Designing a minibinder against bacterial topoisomerase II

The target is bacterial topoisomerase II, possibly a single domain of it: MTNTLPTTPNPLAGHSVMQMLDVAMSAIIGDYDDTDLVPEWQWVKRMASHEHVGVKDDSAYEFTLNLAMELDVIPPALQPLLTAVQQAGVNYILFYND

The starting binder is: SSSRSPFSLMLLVEVPISVPITDEEIRELADEVVREAKEYYDVSDDDEYELHRAYYKDDNLNVYIRIIQ

This is the structural model for those sequences.
Amino acid sequence: MTNTLPTTPNPLAGHSVMQMLDVAMSAIIGDYDDTDLVPEWQWVKRMASHEHVGVKDDSAYEFTLNLAMELDVIPPALQPLLTAVQQAGVNYILFYND
Amino acid sequence: SSSRSPFSLMLLVEVPISVPITDEEIRELADEVVREAKEYYDVSDDDEYELHRAYYKDDNLNVYIRIIQ
């Protein structure tokens, strides 16, 4: 079913909705200790278009990659994931530290 | 046993607003967006969602909604 016919005004019609997939890095490359020592994290941090890194009591460590942007050579461990995300027609992926 | 996917579905919503809105209004927005997403994505009627983040940048409210499947 498509939503092509005009109906009553929808206040949400004035915004953009984009599909994004999120994934724990450890689910891709296995357990690690220090993100600064993980090449895949170094690459993602360099390529990300959005980031949220918490301070103090906030342990958030999240980076969003826009796959439609120009990317450096993709780390081999990430290639199968990024290929699958692109094949699903999704342009955004958020990596988080678990 | 089940196979675990390495990723989850999330929706990024960008709302062009100039002033902050309340947490309740953000929840109402998320409810509507998820309801619409059930028409366009493989989202079950029983799937729940979580507001992951909401922040303002460049006169937009950015809302990250994780679909719990």
């Amino acid at each position: 079913m498509t939503n092509t016919l005009p109906t009553t005004p929808n206040p949400l019609a004035g915004h953009s909705v984009m599909q994004m997939l999120d994934v724990a890095m450890s689910a891709i490359i296995g357990d690690y200790d220090d993100t600064d020592l993980v090449p895949e994290w170094q690459w993602v941090k360099r390529m990300a278009s959005h980031e949220h890194v918490g301070v103090k009591d906030d342990s958030a460590y999240e980076f969003t990659l826009n796959l439609a942007m120009e990317l450096d050579v993709i780390p081999p461990a990430l290639q199968p994931l990024l290929t699958a995300v692109q094949q699903a027609g999704v342009n955004y992926i958020l990596f988080y530290n678990d | 046993s089940s196979s675990r996917s390495p990723f989850s579905l999330m929706l990024l919503v960008e709302v062009p607003i100039s002033v902050p809105i309340t947490d309740e209004e953000i929840r109402e927005l998320a409810d509507e967006v998820v309801r619409e997403a059930k028409e366009y994505y493989d989202v079950s009627d029983d799937d729940e969602y979580e507001l992951h983040r909401a922040y303002y940048k460049d006169d937009n409210l950015n809302v990250y909604i994780r679909i719990i499947q």

All structures and outcomes described here are computed predictions, and none has been checked by experiment.

The first design, M10Y+H52M, ranks worse than the starting binder, which remains the baseline. In the baseline, binder M10 lies against target M20 and D22, while binder H52 hydrogen-bonds to target E62. The variant has no reliably predicted binding mode. Methionine cannot reproduce histidine's hydrogen bond, and tyrosine is bulkier than methionine, so either replacement could be responsible.

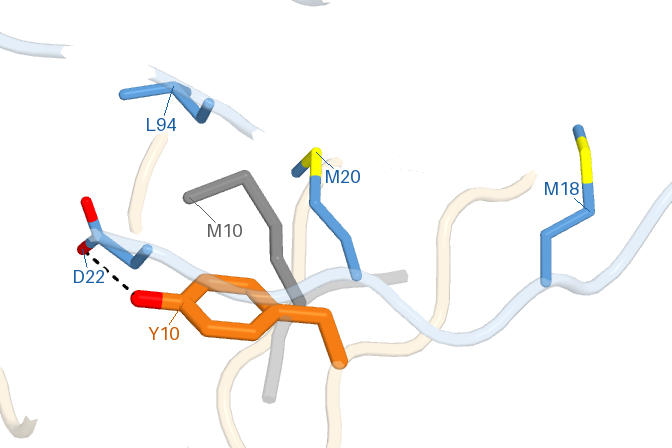
M10Y near target M18, M20, D22 and L94, with the old side chain gray, the new one orange and target residues blue. Only one of the repeated predictions is pictured each time, with dashes for its possible hydrogen bonds; the discussion ignores those that don't recur across predictions.

L11M+Y41N scores below the baseline. Binder L11, on the first strand, rests on target V17, and Y41, on the binder's helix, rests on target Q19. The new complex is too uncertain to interpret, but a more flexible methionine and a much shorter asparagine may loosen this packing.

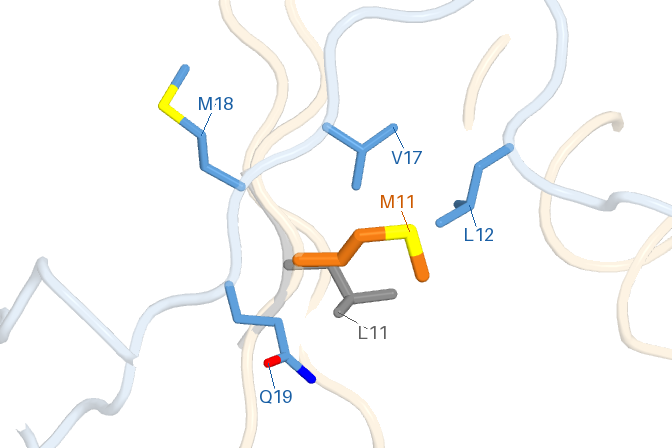
L11M beside target L12, V17, M18 and Q19.

With S8E+M10R, the design ranks worse. Binder S8 and M10 normally pair their backbones with target D22 and M20, like neighboring strands in a sheet. No dependable complex emerges after the change. Glutamate may be repelled by the acidic D22, while arginine puts a charge beside the nonpolar M20.

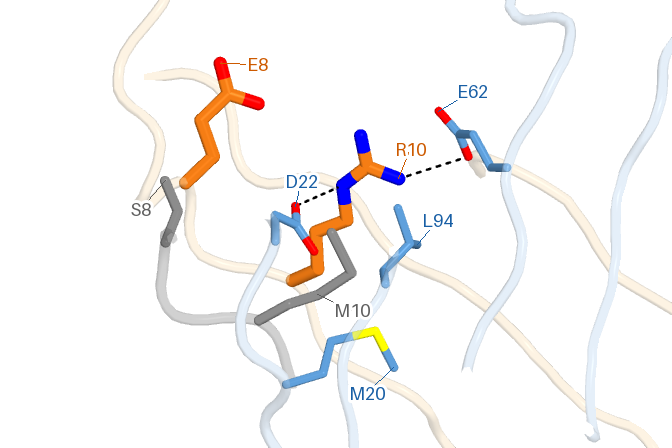
S8E and M10R with target M20, D22, E62 and L94.

F7V+L12S+E14G also falls below the baseline. Binder F7 covers target L21, V23 and L81, binder L12 touches target M18 and M20, and binder E14 leans on that same M18. Every replacement shrinks a side chain, and the lost packing surface may be why the binder can no longer be placed with confidence.

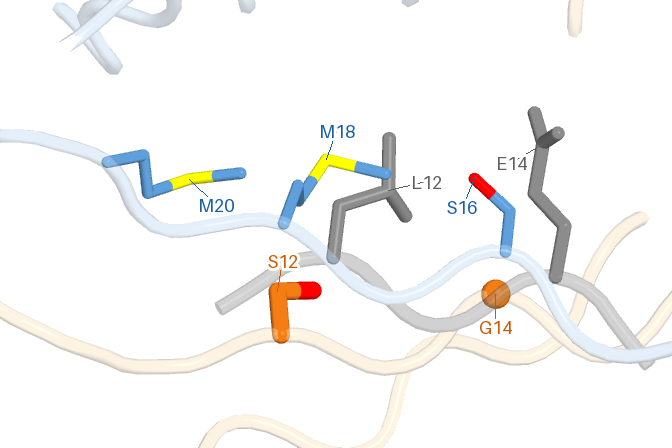
L12S and E14G near target S16, M18 and M20.

Next comes S8L+V13N+V15S, which ranks worse. The binder's valines 13 and 15 sit against target H15, and S8 pairs with the backbone of target D22. The variant's position is unresolved. Valine favors strands, so asparagine and serine could cost both shape and packing, though the larger residue at position 8 may contribute too.

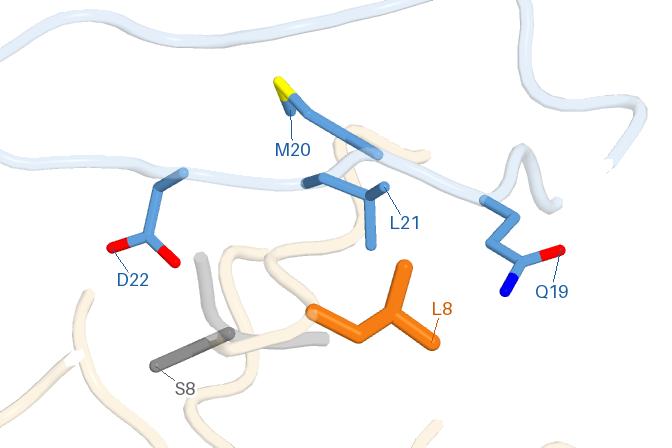
S8L, overlaid on the baseline's pose, with target Q19, M20, L21 and D22.

The single replacement L12E scores below the baseline. The binder's leucine nestles against target M18 and M20, whereas glutamate yields no convincing complex. Here the effect belongs to one position, and the likely reason is that these methionines offer little to compensate a charged group for leaving water.

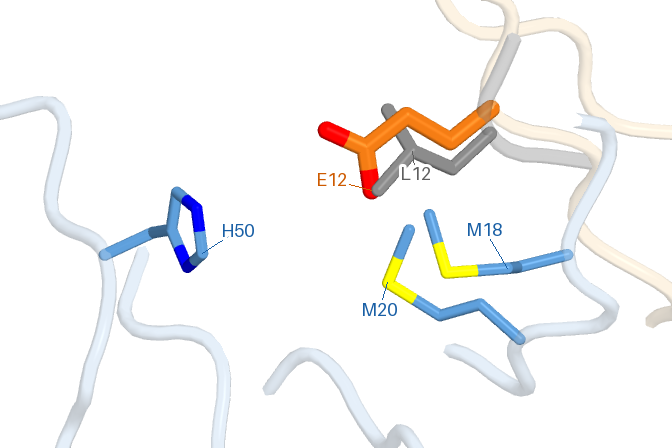
L12E, overlaid on the baseline's pose, beside target M18, M20 and H50.

V13L+E14Q+E32P ranks worse as well. Beforehand, binder V13 contacts target H15, binder E14 pairs with target S16, and binder E32 only grazes target N10. The new contacts cannot be read reliably. Proline may disrupt the binder's helix, but its effect cannot be separated from the milder strand replacements.

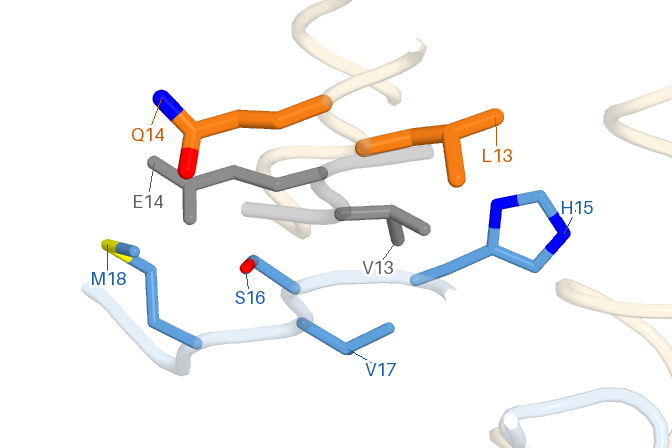
V13L and E14Q along target H15, S16, V17 and M18.

S8G+Y55F scores far above the starting binder and becomes the baseline. Binder G8 keeps the backbone hydrogen bond to target D22, which needs no side chain. On the binder's second strand, Y55 only brushed target H50, but F55 packs against it. Dropping the hydroxyl may let the ring settle closer, although glycine could also account for the gain.

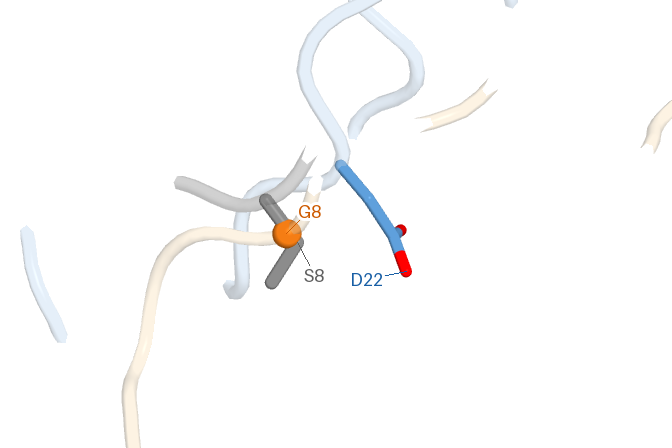
S8G opposite target D22.

E14Q+F55Y ranks far worse than this new baseline. It neutralizes binder E14, which lies by target S16 and M18, and restores the hydroxyl near target H50. No trustworthy complex is predicted even with G8 present. That fits a preference for phenylalanine at binder position 55, but E14Q could also be at fault.

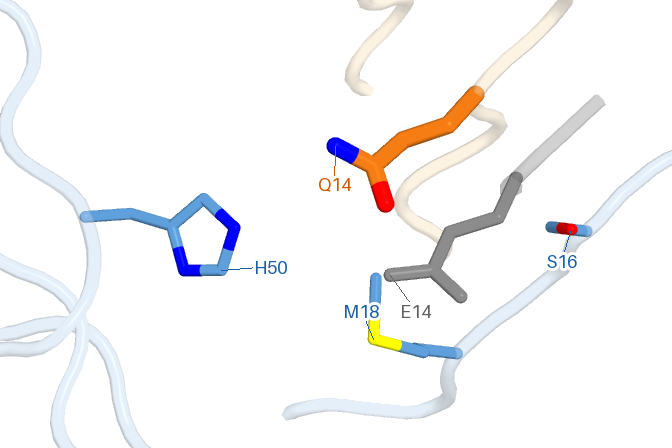
E14Q with target S16, M18 and H50.

The combination L9P+L12A+Y41F lands far below the baseline. Binder L9 and Y41 had been touching target Q19, with binder L12 against target M20 and Y92, and the variant finds no clear placement. Proline removes a backbone hydrogen-bond donor and probably distorts the pairing strand, while alanine gives up most of leucine's reach.

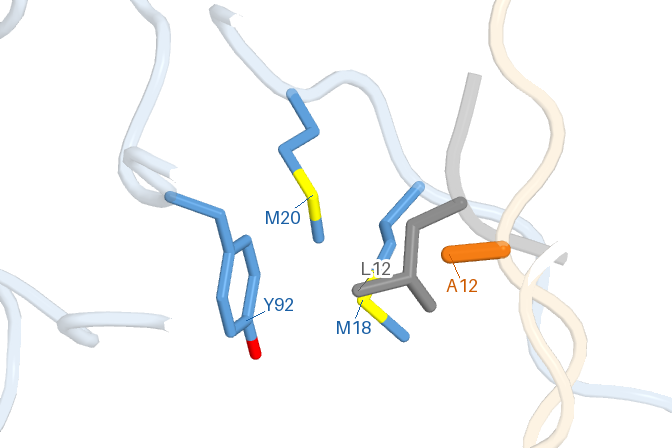
L12A near target M18, M20 and Y92.

L11F+R53V+Y64E ranks far worse. In the baseline, binder L11 meets target V17, and binder R53 forms a salt bridge with target E62. Binder Y64 lies on target M20 and L94 and hydrogen-bonds to target T64. The new arrangement is uncertain, but valine cannot form that bridge, and glutamate likely suits the nonpolar patch poorly.

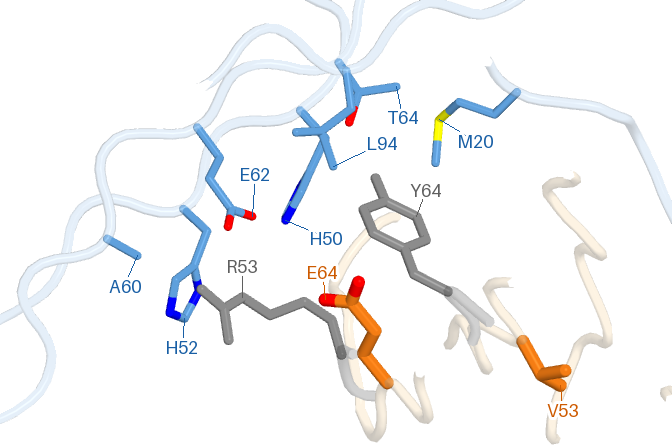
R53V and Y64E, overlaid on the baseline's pose, with target M20, H52, E62, T64 and L94.

F7M alone scores above the baseline and is carried forward. Methionine keeps contact with target L21 and V23 but gives up target I28. Elsewhere, binder R4 gains a salt bridge to target E62, binder S5 a backbone hydrogen bond to target Y96, and binder F55 a contact with target H52, while binder R66 loses its bridge to target D22. A flexible, still nonpolar side chain may help the neighboring loop settle onto the target.

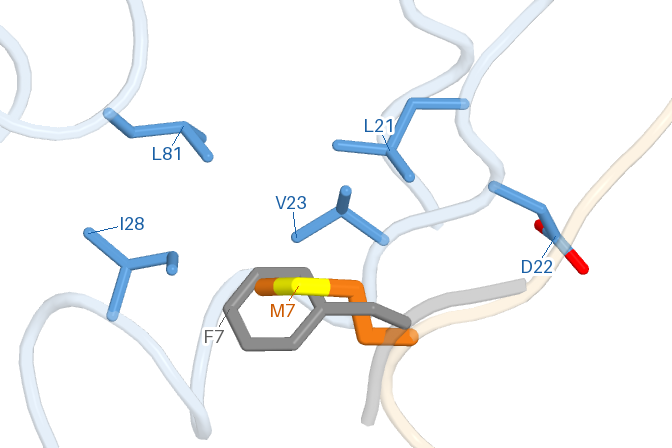
F7M among target L21, D22, V23, I28 and L81.

R4D+M7E+V13F scores far below the baseline. Binder R4 bridged to target D22 and E62, whereas aspartate makes no lasting contact, plausibly through charge repulsion. Binder E7 retains target L21 but loses V23, and binder P6 loses its backbone bond to target A24. Binder position 13 shifts from target H15 to V17, with unclear effect.

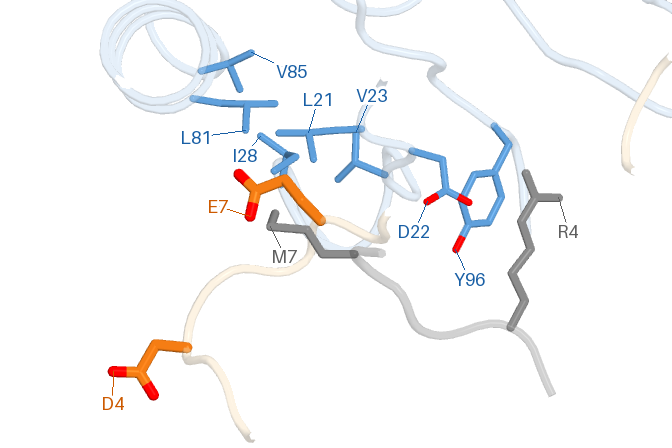
R4D and M7E near target L21, D22, V23 and Y96.

With L12G+Y41F, the ranking is far worse. Binder G12 keeps its backbone bond to target M18 but loses leucine's packing against target M18 and Y92. Binder M7 and M10 also let go of target V23 and L94, respectively. Since binder F41 still touches target Q19, the missing leucine is the likelier cause.

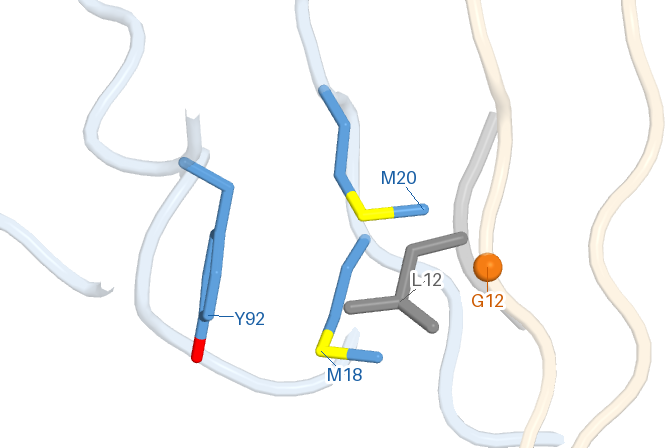
L12G beside target M18, M20 and Y92.

L12F+I17V ranks better, and both replacements join the baseline. Binder F12 preserves leucine's contacts and also reaches target M20 and H50, while binder Y64 gains packing and a hydrogen bond with target H52. Binder position 17 has no persistent target contact before or after. The larger ring probably fills the nonpolar patch more fully, though it is not tested alone.

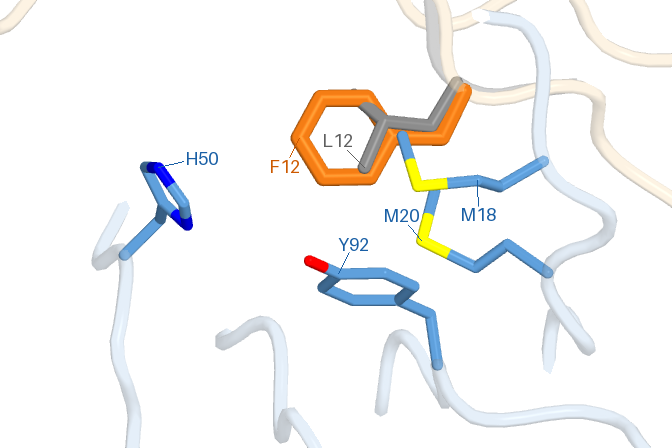
L12F among target M18, M20, H50 and Y92.

S5P+L9P+R27E comes in far below the baseline. Binder position 5 loses its bond to target Y96, and P9 leaves target Q19 and merely skims M20. Binder position 27 stays out of steady contact. The binder's helix gains contacts with target N10 and P11 but loses others with H15, V17 and Q19, suggesting that proline within the strand disturbs the wider fit.

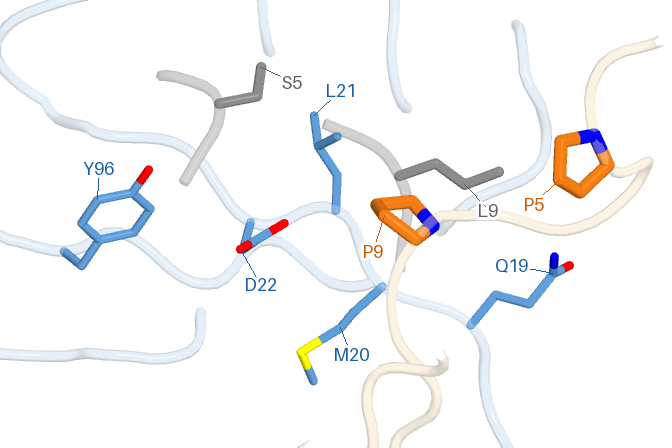
S5P and L9P with target Q19, M20, L21, D22 and Y96.

R4S+R53Y ranks far worse. Both binder arginines form salt bridges with target E62, and R4 also engages target D22 and Y96. Without them, no well-defined complex is predicted, perhaps because neutral side chains cannot complement this acidic surface.

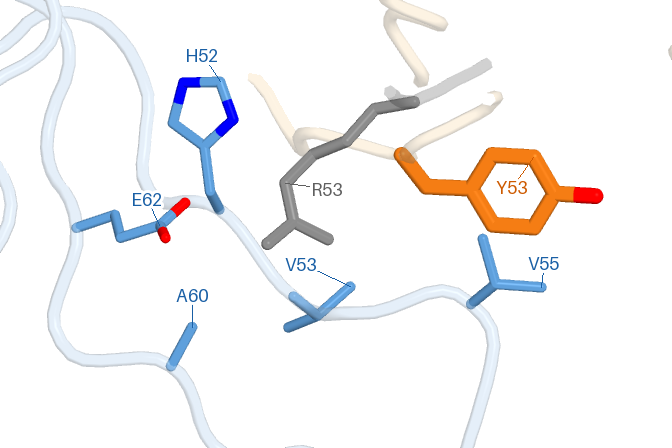
R53Y near target H52, V53, V55, A60 and E62.

S5P+V43P+D47K scores above the baseline and is kept. This time binder P5 retains the backbone bond to target Y96, so proline is tolerated here. Binder P43 and K47, like the loop residues they replace, make no stable target contact. Binder E36 and Y40 gain packing around target N10 and P11, while binder L9 loses target Q19, and binder F12 and E14 stop packing against target M18. The prolines may stiffen the loops, but the contacts do not clearly explain the gain.

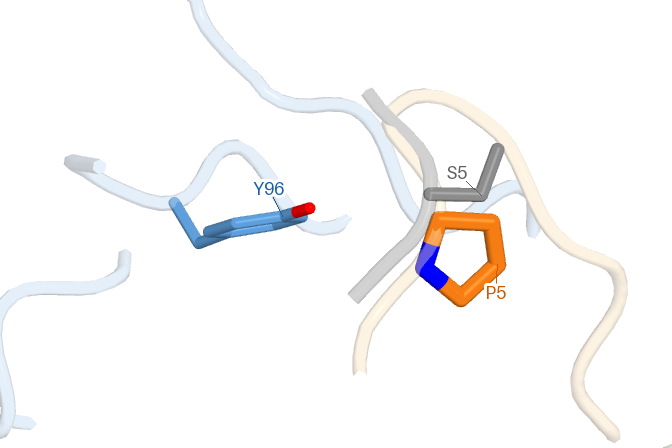
S5P beside target Y96.

The best design overall ranks far better than the start and carries S5P+F7M+S8G+L12F+I17V+V43P+D47K+Y55F: SSSRPPMGLMLFVEVPVSVPITDEEIRELADEVVREAKEYYDPSDDKEYELHRAFYKDDNLNVYIRIIQ

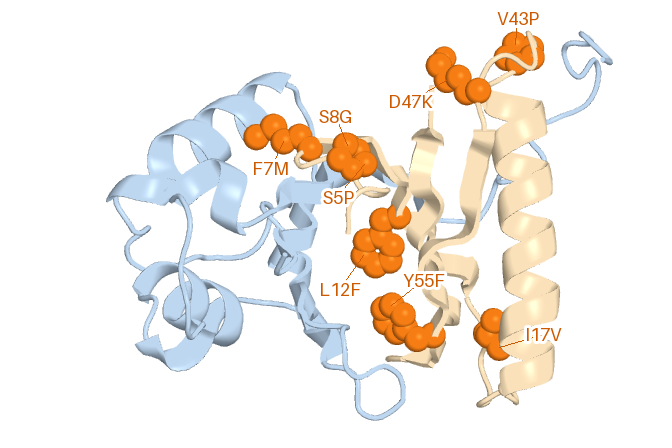
The whole final complex, with the target pale blue, the binder pale orange and side chains that differ from the start as orange spheres.

The predictions favor a binder strand whose positions 8, 10, 12 and 14 pair with the backbones of target D22, M20, M18 and S16. Along that strand they favor methionine at 7 and a large nonpolar residue at 12, with phenylalanine in the best design. Glycine works at 8, and nonpolar residues remain at 10, 11, 13 and 15.

Around the strand, the favored binder has arginines at 4 and 53 facing the acidic patch of target D22 and E62, with its own H52 also bonding to E62. Aromatic rings at binder 55 and 64 cover the region of target H50, H52 and M20, and the binder's helix rests on target N10, P11, L12 and V17.

The predictions argue against glutamate or very small residues at binder position 12, proline within the pairing strand or helix, and removal of the interface arginines, while proline can be accommodated in loops. Only L12E and F7M are tested alone, so the other preferences are inferences from combined replacements.